Our target was a homolog of the co-chaperone HscB from Cellvibrionales. The site was a mostly helical surface, with a patch of aliphatic and aromatic side chains bordered by polar and charged ones.

The target's sequence: MINSKSYFAIFSLEIDWNVDLLLLRSRYLNLQKQFHPDKFSMKSTLEKRLAMQTASVINDAYDTLASPLKRAKYLLDLRGYDAQQEKYTSCDGLFLMEQIELREELEMIEGQNQNQNPYQDLSKRLGSLSTKIRHRYESLLNDFSESYAKGLLDNSFSVLAKMQFFAKLLDQVKDLESRLIISD

The starting design, a minibinder of 63 residues: MKEDLKELLKELPAIDEDAANVLMYIYEEYREEHGDELPEEEWEVFKSFLRTVISNIRKEREQ

Modelled complex:
């Protein structure tokens, strides 16, 4: 009863880390169709406001549950977890060194691109780096799944913080990939 | 007041469970902010919205 009101309930899903993404998307598209502002264009200002509010909730709920990062944070929020700042950044030195090394490699590839090196070699190096980062990110997703299932919320939050670092690296890799293709 | 709500909430899930879920979420969010009693004006707007949603869904399914 207390947790009956959640983004999971909007889509008739159990509160769980594991989400059937195809089912979630199917239910989202149905709701998007039913609450599209066009369906209320001839209604009162107050009804149109409710329609817009409802559409916004549908979109926020979908964006939250469809994203592993947002889903993880939402699940911890539902458990009443309120981690301190210093605790959410308690990454060990090995992790921080890994981040520095990966960022330096990415910066080196970007710099060599600007110095007219053969872009084919850089594309291979960037692809290899991207694969390495994705594998590490997937490993962290599994770590979150395990710690969350065991109710280890402090550890789950630490894993979430690491997930955020790798997600940011992946965004930077994708950005550079698009620029390598265009720089011709 | 409760009777009106029960009638609307019974009708909507039979038509579209997903729509009922999101509208229940919106209703519960509002009740948490204002308690169990809605101002009459806001209640009438919410009921009109529910009827509009039901009407739109029925029209779509007739096609």
């Amino acid at each position: 009863m207390i947790n009956s009101k959640s983004y999971f309930a909007i889509f008739s899903l159990e509160i769980d880390w594991n989400v059937d993404l195809l089912l979630l998307r199917s239910r989202y598209l149905n709701l998007q169709k039913q609450f599209h502002p066009d369906k209320f264009s001839m209604k009162s200002t107050l009804e149109k406001r409710l329609a817009m509010q409802t559409a916004s909730v549908i979109n926020d709920a979908y964006d939250t549950l469809a994203s592993p990062l947002k889903r993880a944070k939402y699940l911890l929020d539902l458990r009443g977890y309120d981690a301190q700042q210093e605790k959410y950044t308690s990454c060990d030195g090995l992790f921080l060194m890994e981040q520095i090394e990966l960022r330096e490699e990415l910066e080196m590839i970007e710099g060599q691109n600007q110095n007219q090196n053969p872009y084919q070699d850089l594309s291979k190096r960037l692809g290899s780096l991207s694969t390495k980062i994705r594998h590490r990110y997937e490993s962290l997703l599994n770590d979150f799944s395990e710690s969350y299932a065991k109710g280890l919320l402090d550890n789950s939050f630490s894993v979430l913080a690491k997930m955020q670092f790798f997600a940011k690296l992946l965004d930077q890799v994708k950005d550079l990939e698009s620029r390598l293709i265009i720089s011709d | 007041m409760k009777e009106d709500l029960k009638e609307l909430l019974k009708e909507l899930p039979a038509i579209d469970e997903d729509a009922a879920n999101v509208l229940m979420y919106i209703y519960e969010e509002y009740r948490e902010e204002h308690g169990d009693e809605l101002p009459e004006e806001e209640w009438e707007v919410f009921k009109s919205f529910l009827r509009t949603v039901i009407s739109n869904i029925r029209k779509e399914r007739e096609q």

Every structure and binding outcome here came from computation, and none was measured. Each mutant was made from the best design so far, which I'll call the reference, and compared with it.

We began in the binder's third helix with V45I, where the valine rested against target L46. With this replacement, predicted binding was flat, and the starting design remained the reference. Isoleucine met the same leucine, so its extra carbon apparently added little.

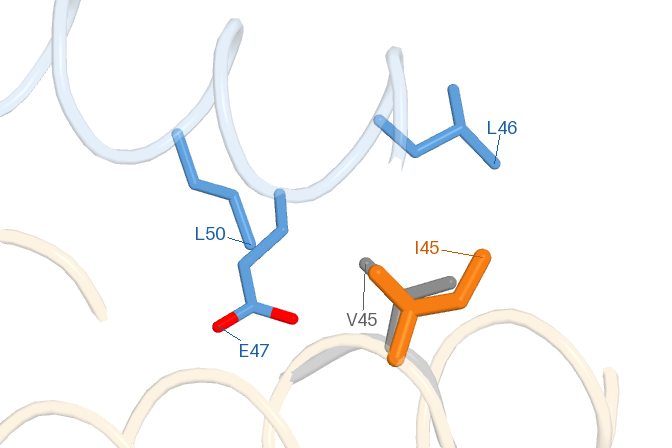
V45I beside target L46, E47 and L50, with the old side chain in gray, the new one in orange and target residues in blue. Dashes in these pictures mark polar contacts in a single prediction; the text follows the consensus of the predictions, so the two can differ.

In the binder's second helix, E29Q took the charge off a glutamate lying against target K5. Modelled engagement with the target held steady. The glutamine only grazed target V57, while binder Y30 gained a hydrogen bond to target Q53. The replacement was not kept.

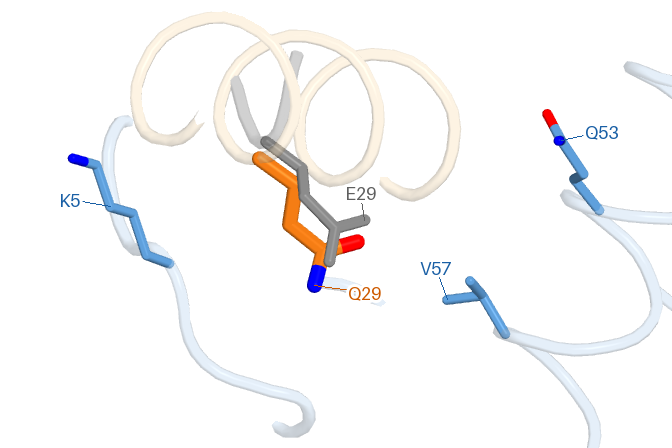
E29Q with target K5, Q53 and V57.

E29L exchanged that same glutamate beside target K5 for a hydrophobic side chain. The affinity prediction came back level. Leucine also just brushed target V57, and together these mutants suggested that the contact between binder position 29 and the lysine was dispensable.

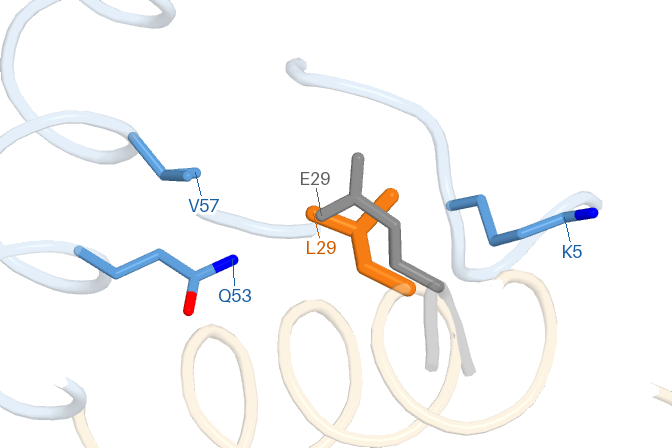
E29L with target K5, Q53 and V57.

V22A shortened a valine in the binder's second helix that sat among target I10, L31, F35, T54 and I58. According to the prediction, this mutant bound worse than the reference. Alanine reached only L31 and I58 on the target, probably leaving the hydrophobic pocket underfilled. New contacts from binder D18 to target S12 and from binder I26 to target Q53 did not make up the difference.

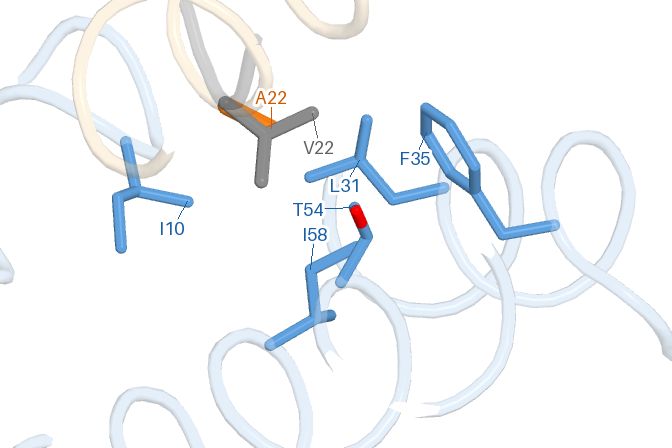
V22A with target I10, L31, F35, T54 and I58.

The next mutant paired D18L with H34Y, both in the second helix. The aspartate lay against target R27 and L31, while the histidine had no lasting contact with the target. The pair brought a gain in computed affinity and became the reference. Leucine kept the aspartate's neighbours and added target F11, whereas the tyrosine found no steady partner. Binder E17 also gained a hydrogen bond to target S12, and binder N21 to the backbone of target A9. Leucine plausibly suited these largely nonpolar surroundings better than a carboxylate, but neither replacement was tried alone, so the credit belonged to the pair.

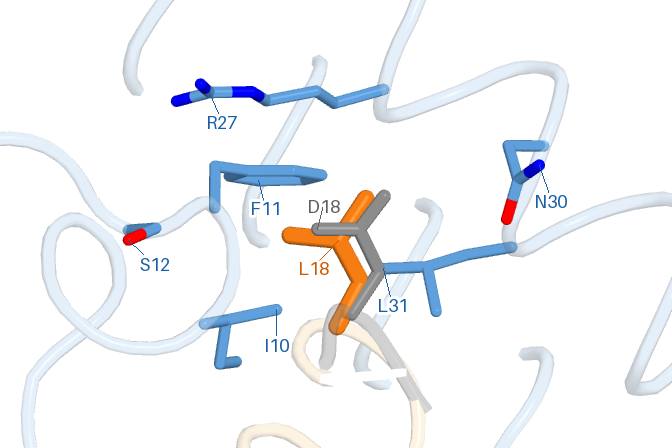
D18L with target I10, F11, S12, R27, N30 and L31.

On that background, V22I enlarged the valine, which now touched target I10, F35, T54 and I58. Predicted binding stayed where it was. Isoleucine met the same partners, and binder A19 lost contact with target F35. The pocket seemed to accept the extra bulk without rewarding it, and valine stayed.

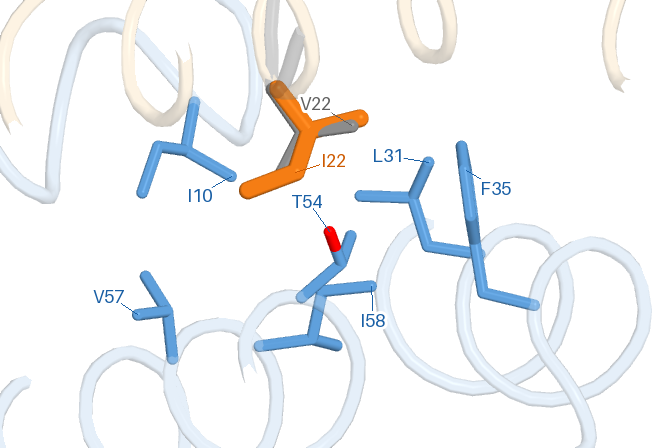
V22I with target I10, L31, F35, T54, V57 and I58.

L18Y put an aromatic ring in place of the leucine that lay against target F11, R27 and L31. Engagement was expected to remain much the same. Tyrosine preserved those contacts, reached target S12 and formed a hydrogen bond to target R27. That bond may only have repaid the cost of taking polar groups out of water, and the reference kept its leucine.

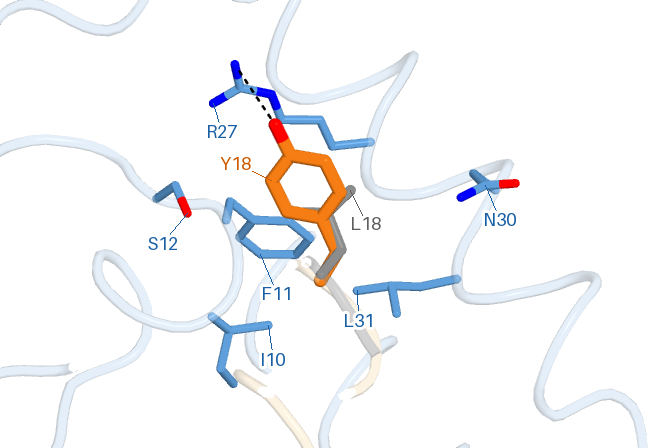
L18Y with target F11, S12, R27 and L31.

A19K introduced a long, charged side chain where the binder's alanine touched target F35. The computed affinity showed no real movement. Lysine formed a hydrogen bond to target N30 and lay along target Q34, but binder D16 and E17 lost their hydrogen bonds to target Q34 and S12, respectively. It looked like an even trade, and alanine stayed.

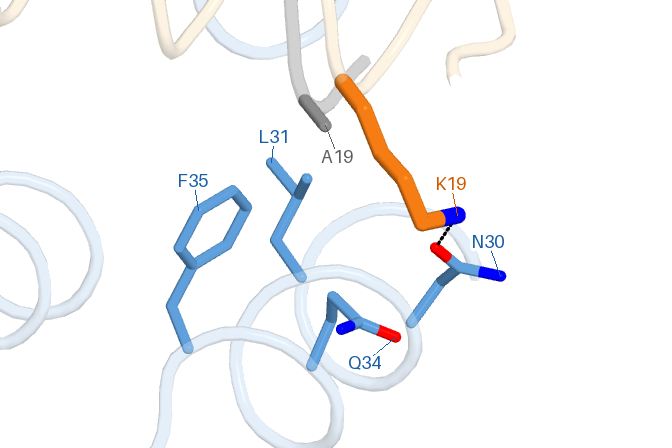
A19K with target N30, L31, Q34 and F35.

Then came E17I with E60I. Binder E17 had a hydrogen bond to target S12, and binder E60, in the third helix, had a salt bridge with target K39. According to the prediction, this mutant bound far worse than the reference. Binder I17 had no stable partner, binder I60 settled against target K33 and Q34, and binder V22 lost target I10 and T54 while picking up L31. Losing the polar links and disturbing the pocket could both have mattered, though the two replacements' effects could not be separated.

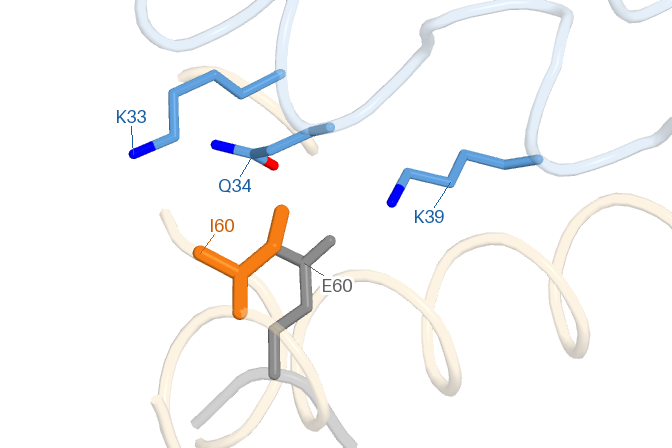
E60I with target K33, Q34 and K39.

V22S placed a small polar residue where valine contacted target I10, F35, T54 and I58. The result was a loss in predicted affinity. Serine formed a hydrogen bond to the backbone of target I10 and touched target L31, but valine's hydrophobic contacts disappeared, as did the hydrogen bonds from binder E17 and N21. As with alanine, the likely problem was too little nonpolar bulk.

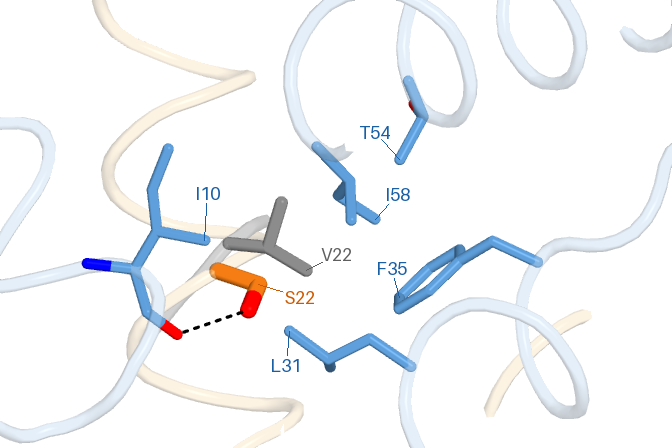
V22S with target I10, L31, F35, T54 and I58.

V22I returned alongside E44K. The valine occupied that same pocket, while the glutamate, in the binder's third helix, had no regular contact with the target. Together they left predicted binding flat, and neither was kept. Isoleucine added target V57 to valine's partners, and lysine found none, which may explain why the charge reversal was tolerated.

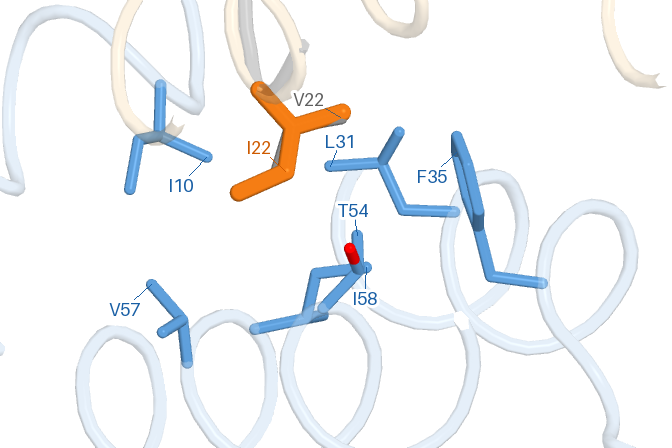
V22I with target I10, L31, F35, T54, V57 and I58.

L23I and E32L came together in the second helix, where the leucine leaned on target F35 and the glutamate formed a salt bridge with target K5. Modelled engagement remained steady, so the reference stood. Isoleucine still met target F35, while the new leucine scarcely reached the lysine. That salt bridge may have been worth little, as is common where water competes for the charges.

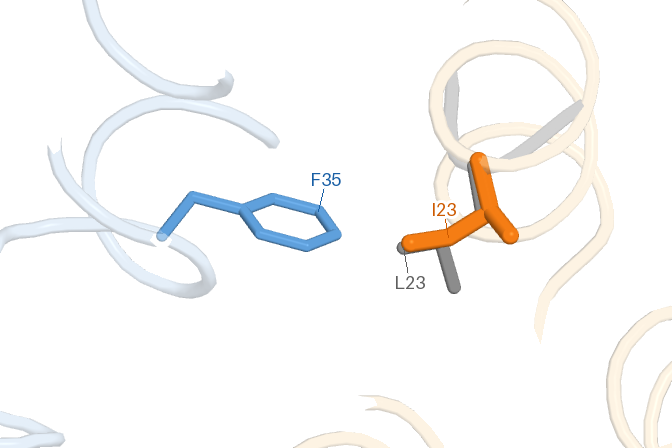
L23I with target F35.

Y30L, also in the second helix, replaced a tyrosine that had a hydrogen bond to target R49. The affinity prediction went up, and this mutant became the reference. Leucine gave up that bond and settled against target L50, while binder I26 gained contact with target Q53. Pairing two leucines probably buried nonpolar surface that was worth more than the hydrogen bond.

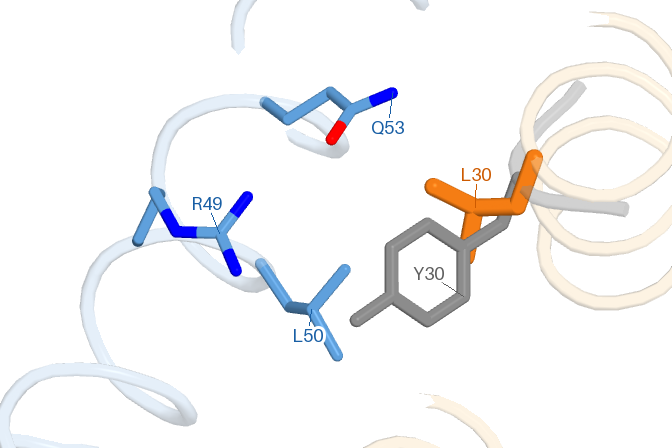
Y30L with target R49, L50 and Q53.

From there, A19S was combined with V22I. The alanine touched target F35, and the valine touched target I10, F35, T54 and I58. According to the prediction, the mutant bound about as well as the reference, and it was set aside. Serine held on to target F35, and isoleucine exchanged target T54 for V57, so the pocket presumably stayed adequately filled.

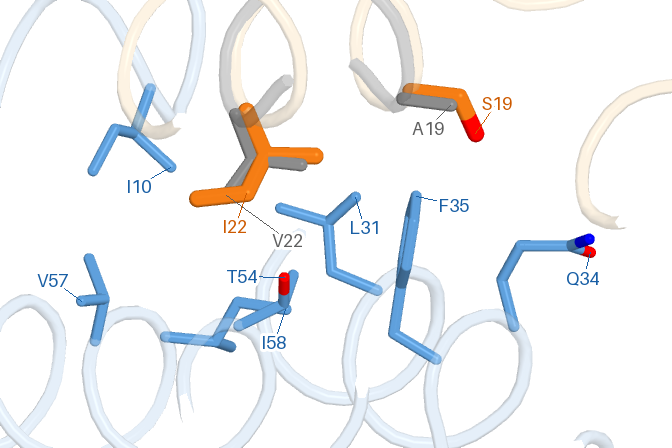
V22I and A19S with target I10, L31, Q34, F35, T54, V57 and I58.

E60R reversed the charge of a binder glutamate that, in this reference, only skimmed target K39. Computed affinity was essentially unchanged. Arginine made just a glancing contact with target Q34, so neither side chain seemed engaged enough for its charge to matter.

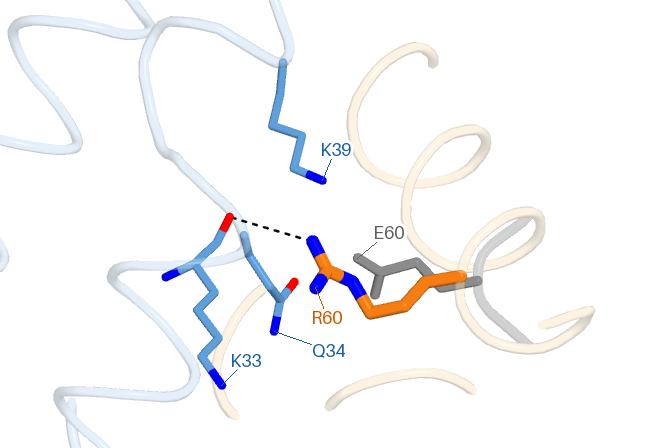
E60R with target K33, Q34 and K39.

A19S on its own added a hydroxyl to the alanine beside target F35. Predicted binding was flat. Serine maintained that contact, while binder N21 gained a hydrogen bond to target S12 and binder D16 lost its bond to target Q34, changes that may have cancelled out.

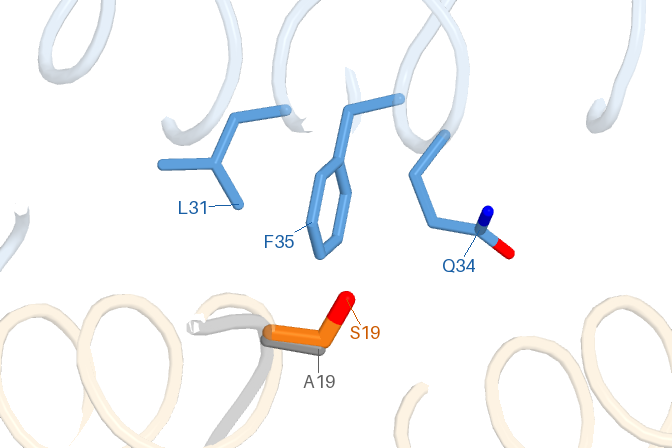
A19S with target L31, Q34 and F35.

The best design overall therefore carried D18L, Y30L and H34Y. It was predicted to bind better than the starting design, and its interface was modelled with confidence.

Its sequence: MKEDLKELLKELPAIDELAANVLMYIYEELREEYGDELPEEEWEVFKSFLRTVISNIRKEREQ

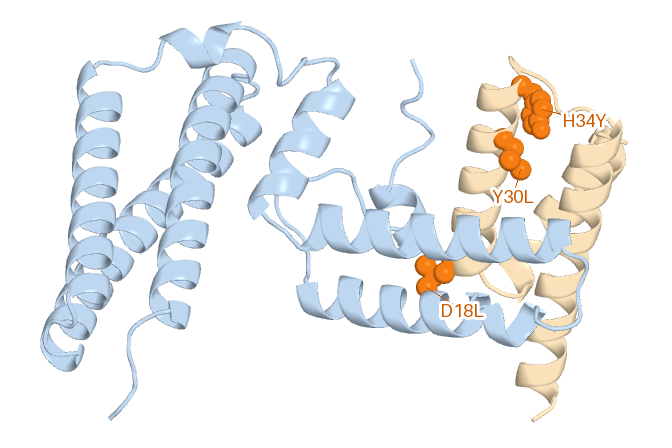
The whole final complex, with the target in pale blue, the binder in pale orange and the side chains that differ from the start as orange spheres.

So what did this target want from a binder? The predictions favored a well-filled hydrophobic centre, with valine or isoleucine at binder position 22 against target I10, F35 and I58. They also favored leucine at binder position 30, against target L50. At binder position 18, leucine or tyrosine served about equally beside target F11, R27 and L31, although the gain over aspartate was seen only together with H34Y.

Binder Y25 and I26 covered the area around target V57, and binder F49 and V53 lay against target F35 and F40, but these were never varied, so their importance was an inference from contacts alone. Binder positions 19, 23, 29, 32, 44 and 45 tolerated what was tried without a predicted gain.

The predictions argued against small residues such as alanine or serine at binder position 22, and strongly against turning both binder E17 and E60 into isoleucine. They favored nonpolar side chains where the target offered a nonpolar partner, with polar ones retained opposite target S12 and K39.